Side-chain changes in a nanobody directed at a cadherin domain

The target is a cadherin domain of human cadherin EGF LAG seven-pass G-type receptor 3: QSAHYSVSVNEDRPMGSTIVVISASDDDVGENARITYLLEDNLPQFRIDADSGAITLQAPLDYEDQVTYTLAITARDNGIPQKADTTYVEVMVNDVNDNAPQF

The starting binder is a nanobody (VHH) of 122 residues: EVQLVESGGGLVQPGGSLTLSCAASGFTVSDYTMAWYRQAPGKKRELVAGILEPDIILYMDSVKGRFTISRDNAKNSVYLQMNSLRAEDTAVYYCARFGRPYSLSLRDVDSWGQGTLVTVSS

The site spans a target strand running from H4 to N10, the nearby R13, and a loop stretch from T18 to S23. Binder residues I57, Y59 and D61, in and just after CDR2, form backbone hydrogen bonds with the strand, while CDR3 lies along the loop. Residues are numbered sequentially along each chain, without an antibody numbering scheme.

All structures and outcomes here are computed rather than measured, with each effect judged by comparing predicted interfaces. Every trial alters the running best, which at first is the starting binder.

1. Y102V replaces a CDR3 tyrosine that hydrogen bonds to target R13, rests against T18 and pairs its backbone with that of V21. Predicted binding is essentially unchanged, and the tyrosine stays. Valine gives up the R13 bond but keeps the other contacts, and binder S103 comes to touch target V21. The bond to R13 appears dispensable.

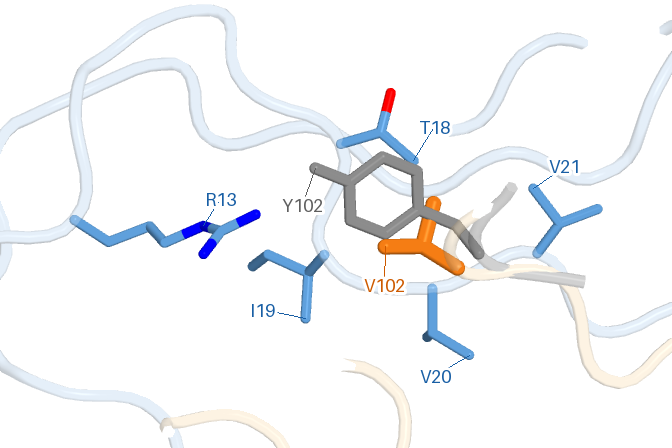
Y102V beside target R13, T18 and V21, with the old side chain gray, the new one orange and target residues blue. These views use one predicted model apiece and draw its polar contacts as dashes; the text counts only contacts that most of the models share.

2. L104F puts an aromatic ring in place of a CDR3 leucine that sits against target V20. The mutation is predicted to impair binding and is dropped. Phenylalanine still reaches V20, but binder L52 no longer does. The two leucines share this small hydrophobic surface, and the larger ring probably crowds its partner away.

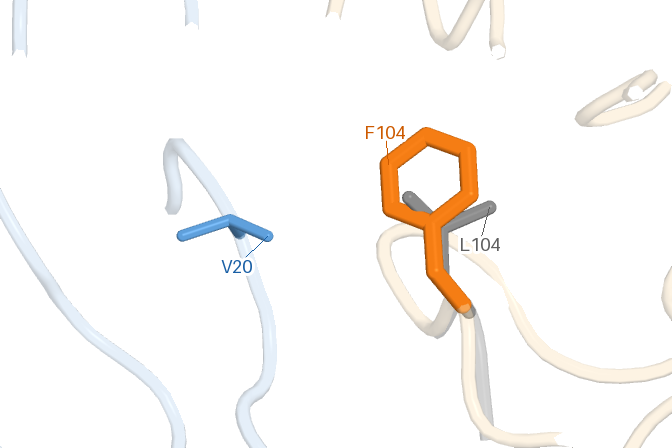
L104F shown with target V20.

3. R107V removes a CDR3 arginine that forms a salt bridge with target D26. The prediction hardly moves, so the running best stands. Valine makes no lasting contact with the target. The salt bridge seems to add little, as is common for exposed charge pairs that compete with water.

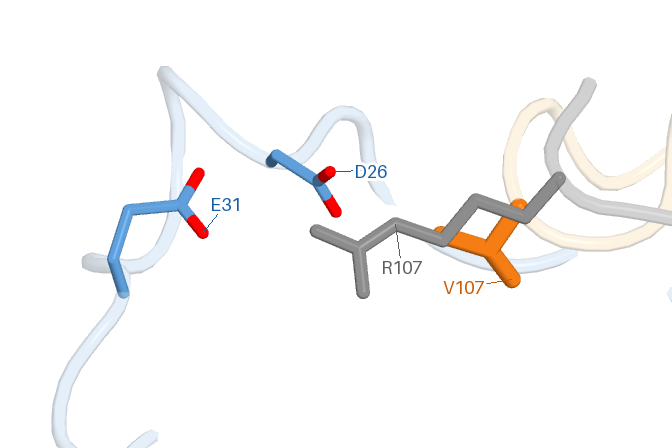
R107V near target D26 and E31.

4. S105R lengthens a CDR3 residue that hydrogen bonds to target S23. The result is a predicted gain, and this variant becomes the running best. Arginine lies along target V21, I22 and S23, and hydrogen bonds to Y37 and the backbone of S52. Both parts of the side chain are likely useful, the aliphatic stem covering the loop and the guanidinium group reaching partners too distant for serine.

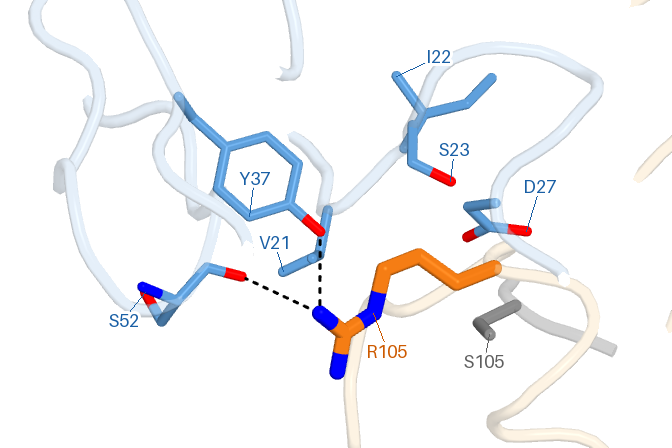
S105R among target V21, I22, S23, Y37 and S52.

5. Y102E introduces an acid where the binder's tyrosine meets target R13, T18 and the backbone of V21. It is neutral in the prediction and is not carried forward. Glutamate preserves the T18 contact and the backbone bond, but forms no salt bridge to replace the hydrogen bond to R13. Together with the valine variant, this suggests that the position works largely through its main chain.

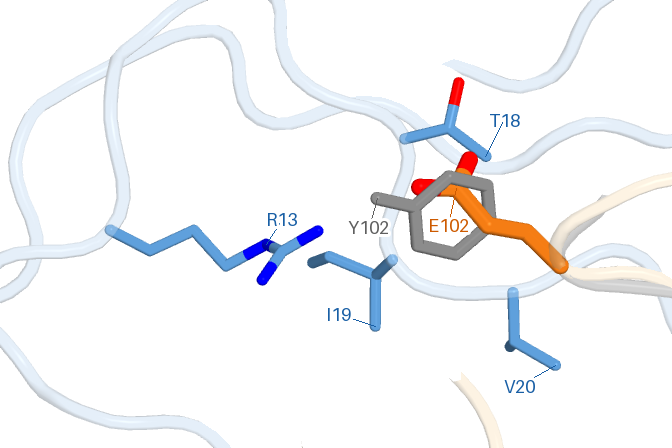
Y102E with target R13, T18, I19 and V20.

6. L52G strips the side chain from a CDR2 leucine that touches target V20. A large predicted loss follows, and leucine is retained. The V20 contact disappears, as do the contact of binder D55 with target N10 and the bond from binder R105 to target Y37. Glycine probably leaves a hydrophobic gap and loosens CDR2, with effects that spread across the interface.

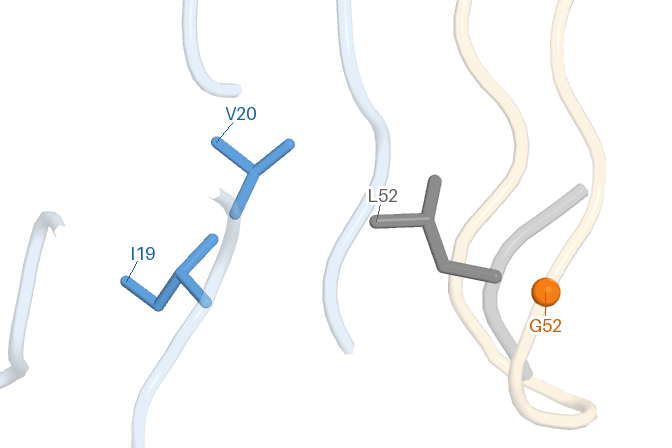
L52G next to target I19 and V20.

7. I56T makes a CDR2 position polar where isoleucine leans on target R13. Modelled binding stays level, and the running best is unchanged. Threonine hydrogen bonds to R13, while binder D55 loses its salt bridge to the same arginine. One polar interaction may simply be traded for another.

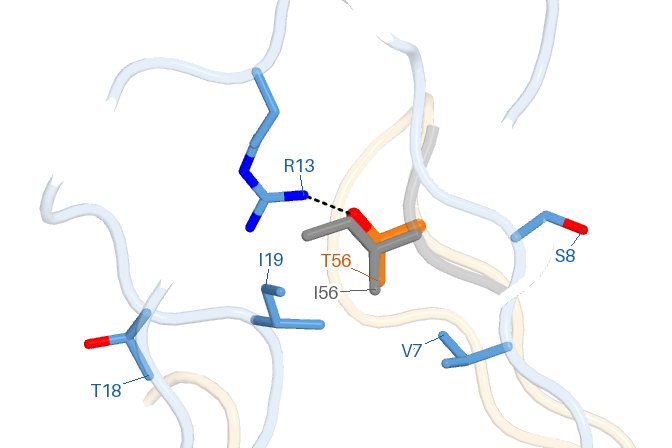
I56T with target R13, I19 and their neighbours.

8. F98M changes a residue at the base of CDR3 that has no persistent contact with the target. It is predicted to improve binding and joins S105R in the running best. Methionine does not engage the target either, so the contacts do not explain the gain. An indirect effect on the shape of CDR3 is possible.

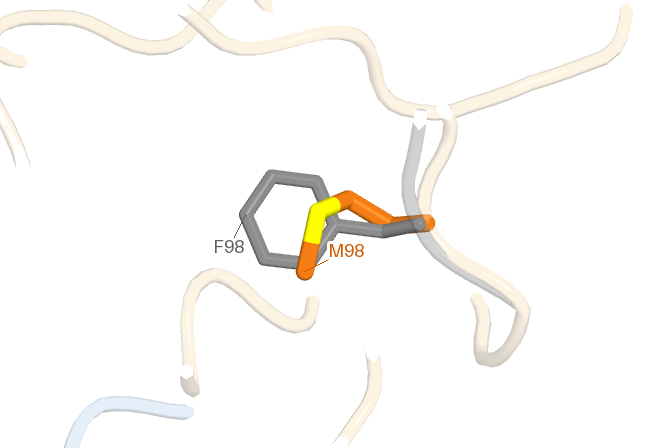
F98M in the binder, with no target residue close enough to be drawn.

9. R105Y exchanges the binder arginine that spans target V21 to S23 and bonds to Y37 and S52. The exchange brings a predicted loss, so arginine remains. Tyrosine touches only S23, and binder S103 loses its contact with target V21. Size alone is apparently insufficient here, since a rigid ring reproduces neither the flexible reach of arginine nor its hydrogen bonds.

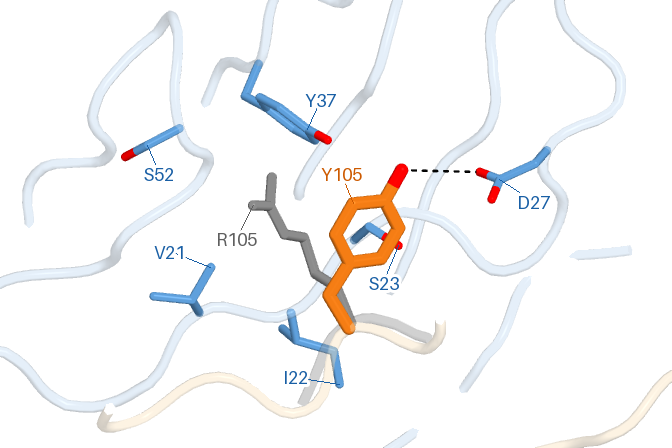
R105Y beside target V21, I22, S23, Y37 and S52.

10. L58T shortens a CDR2 leucine nestled among target Y5, V7 and I22. This is predicted to impair binding and is set aside. Threonine keeps Y5 and V7 but falls short of I22, while binder R100 gains a contact with target S52. A smaller, partly polar side chain probably fills the hydrophobic space between strand and loop less well.

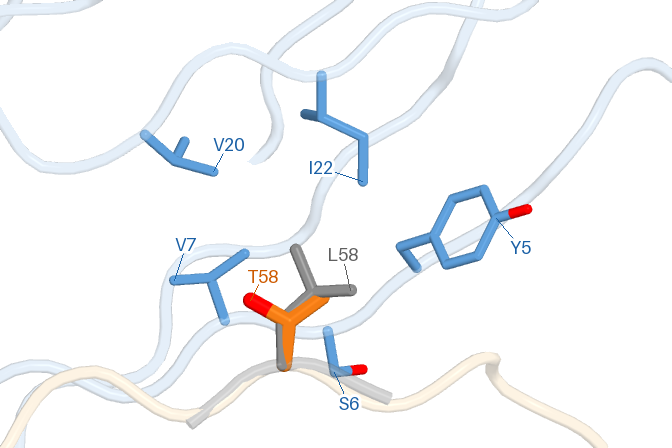
L58T among target Y5, V7 and I22.

11. D55W replaces a CDR2 aspartate that touches target N10 and forms a salt bridge with R13. The outcome is a predicted loss, and aspartate is kept. Tryptophan makes neither contact and instead rests against target P101. A small acid seems better matched to this polar edge of the site than a bulky ring.

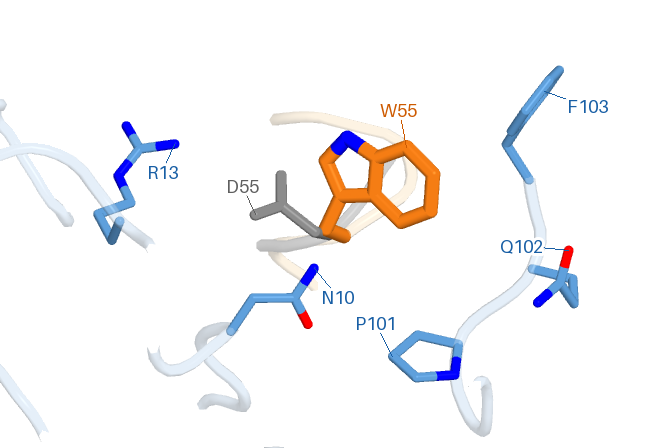
D55W with target N10, R13 and P101.

12. R107W alters a binder arginine that, in the current running best, only grazes target A33 and I35. No appreciable change in binding is predicted, and the mutation is not adopted. Tryptophan settles against target S23 and G30, while binder R100 loses a hydrogen bond to target S52. These changes may cancel, although the similar result with valine suggests that the position matters little.

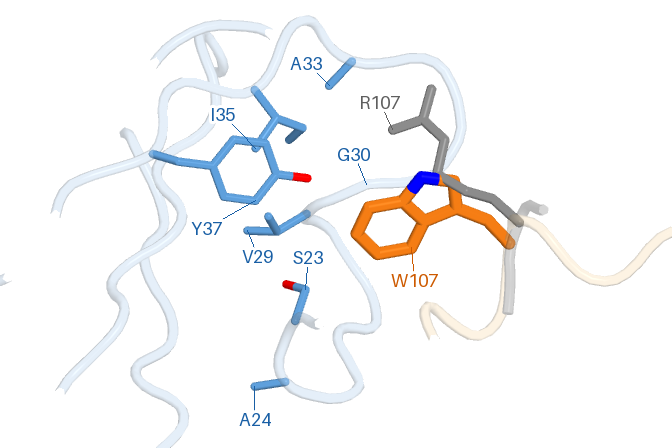
R107W near target S23, G30, A33 and I35.

13. L106N substitutes a polar amide for a CDR3 leucine in marginal contact with target D26. The two variants are about equal in the prediction, and leucine stays. Asparagine is just as loosely associated with D26. With so little of the target involved, there is presumably little hydrophobic contact to lose.

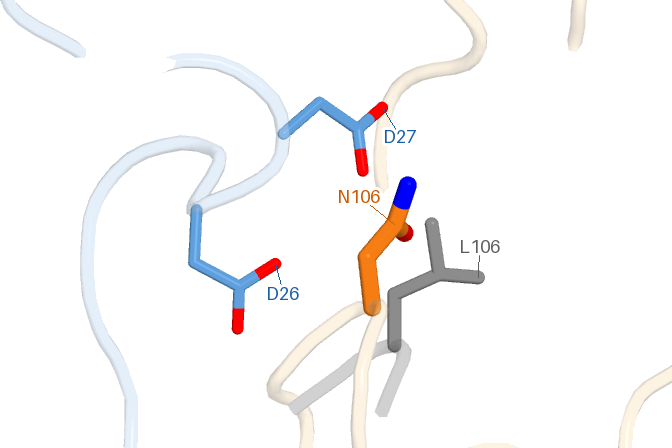
L106N beside target D26 and D27.

14. Y59F removes the hydroxyl from a CDR2 tyrosine whose backbone hydrogen bonds to that of target S6. Predicted binding holds steady, leaving the running best as it is. Phenylalanine makes the same backbone bond, which suggests that the hydroxyl has no important part in the interface.

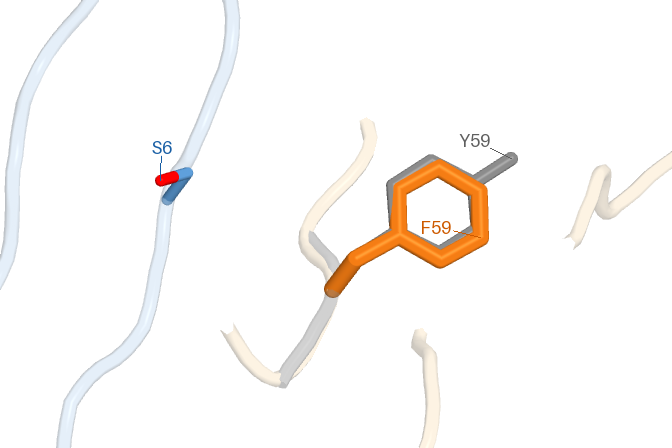
Y59F shown with target S6.

15. I56L moves the branch point of the binder isoleucine that lies against target R13. A predicted gain results, and the mutation enters the running best. Leucine contacts target I19 instead. The two isomers are alike in size and hydrophobicity, so the benefit likely comes from shape, with branching farther from the backbone giving a better fit to a nonpolar partner.

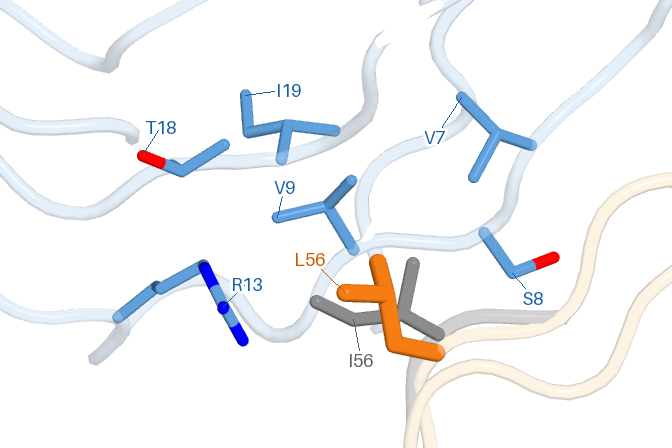
I56L among target V9, R13 and I19.

16. L56V trims the binder leucine that now meets target I19. It is predicted to impair binding, so leucine is retained. Valine touches target V9 in place of I19, and binder E53 loses its salt bridge with target R13. Valine, isoleucine and threonine all branch at the beta carbon, a geometry that appears to suit this position less well than that of leucine.

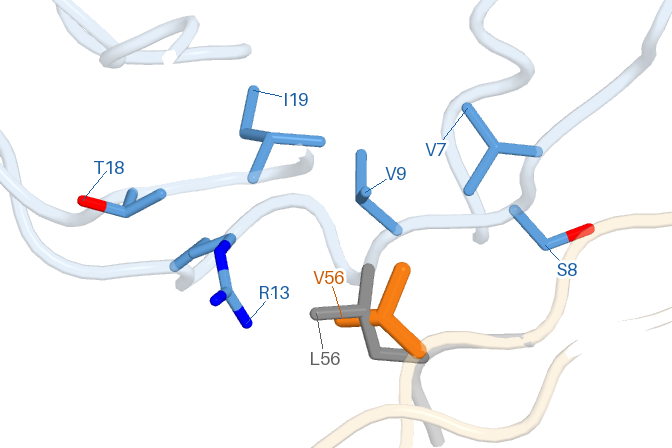
L56V with target V9, R13 and I19.

17. L104Y places a phenol where the binder's leucine contacts target V20 and shares a backbone hydrogen bond with V21. The predicted loss is large, and the variant is discarded. Tyrosine keeps both interactions, and binder L47 gains a backbone hydrogen bond to target Y5 and a contact with I22. However, binder L52 parts from target V20, and binder L56 from target I19. As with phenylalanine, a ring here probably displaces CDR2 from its hydrophobic contacts.

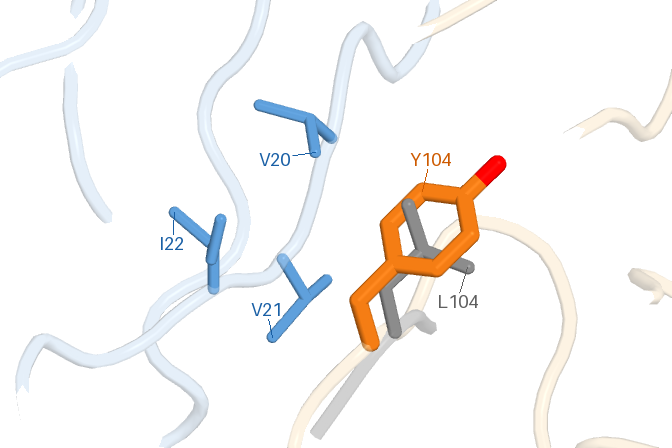
L104Y alongside target V20, V21 and I22.

18. R100E reverses the charge of a CDR3 arginine that touches target V21 and hydrogen bonds to target S52. Binding is predicted to remain much the same, and arginine stays. Glutamate finds no regular partner on the target, and binder S103 also loses touch with V21. These contacts appear to be peripheral.

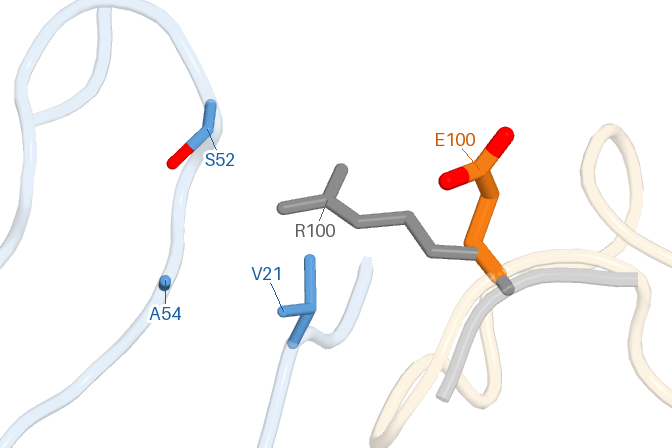
R100E near target V21, S52 and A54.

19. L58Q puts an amide in place of the binder leucine that contacts target Y5, V7 and I22. It is predicted to impair binding severely and is rejected. The complex can no longer be modelled reliably, so no new contacts can be described. A plausible cause, consistent with the threonine variant, is the cost of burying a polar group among hydrophobic side chains.

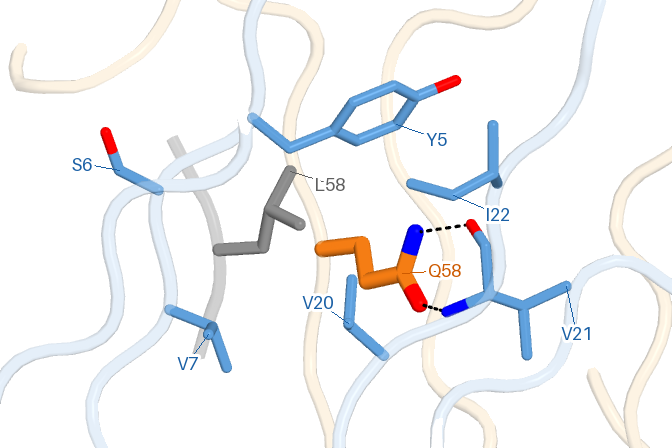
L58Q shown with target Y5, V7, V20 and I22.

The best design overall carries S105R, F98M and I56L: EVQLVESGGGLVQPGGSLTLSCAASGFTVSDYTMAWYRQAPGKKRELVAGILEPDLILYMDSVKGRFTISRDNAKNSVYLQMNSLRAEDTAVYYCARMGRPYSLRLRDVDSWGQGTLVTVSS

Its interface is modelled with confidence, and it shows a large predicted gain over the starting binder.

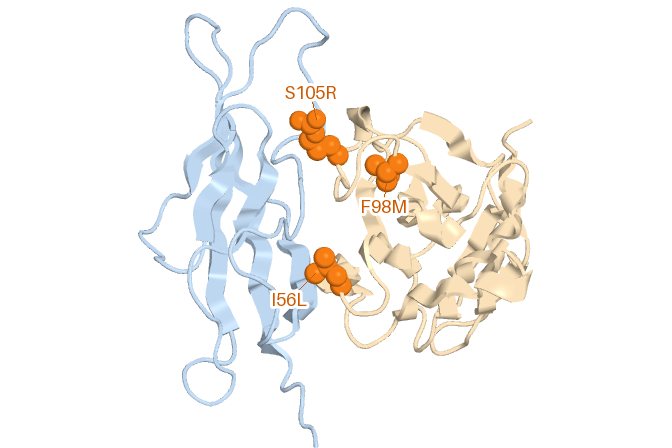
The whole final complex, with the target pale blue, the binder pale orange and the side chains that differ from the start as orange spheres.

For this target, the predictions favor a binder that pairs its backbone with both the strand and the loop and fills the space between them with aliphatic side chains. Binder positions 57, 59 and 61 bond to the main chain of target S8, S6 and H4, and positions 102 and 104 bond to that of V21. Leucine is the best of the residues tried at four binder positions: 52 and 104 against target V20, 56 against I19, and 58 against Y5, V7 and I22.

Around this core, the predictions favor arginine at binder position 105, where it follows the loop and reaches target Y37 and S52. They prefer aspartate to tryptophan at binder position 55, although its contacts do not persist in the final model, where binder E53 supplies the salt bridge to target R13. Methionine is preferred to phenylalanine at 98 for reasons the contacts do not reveal. Binder positions 59, 100, 102, 106 and 107 tolerate the substitutions tried, without predicted benefit. The changes to avoid in the binder are aromatic rings at 104, polar residues at 58, glycine at 52, valine at 56, tryptophan at 55 and tyrosine at 105.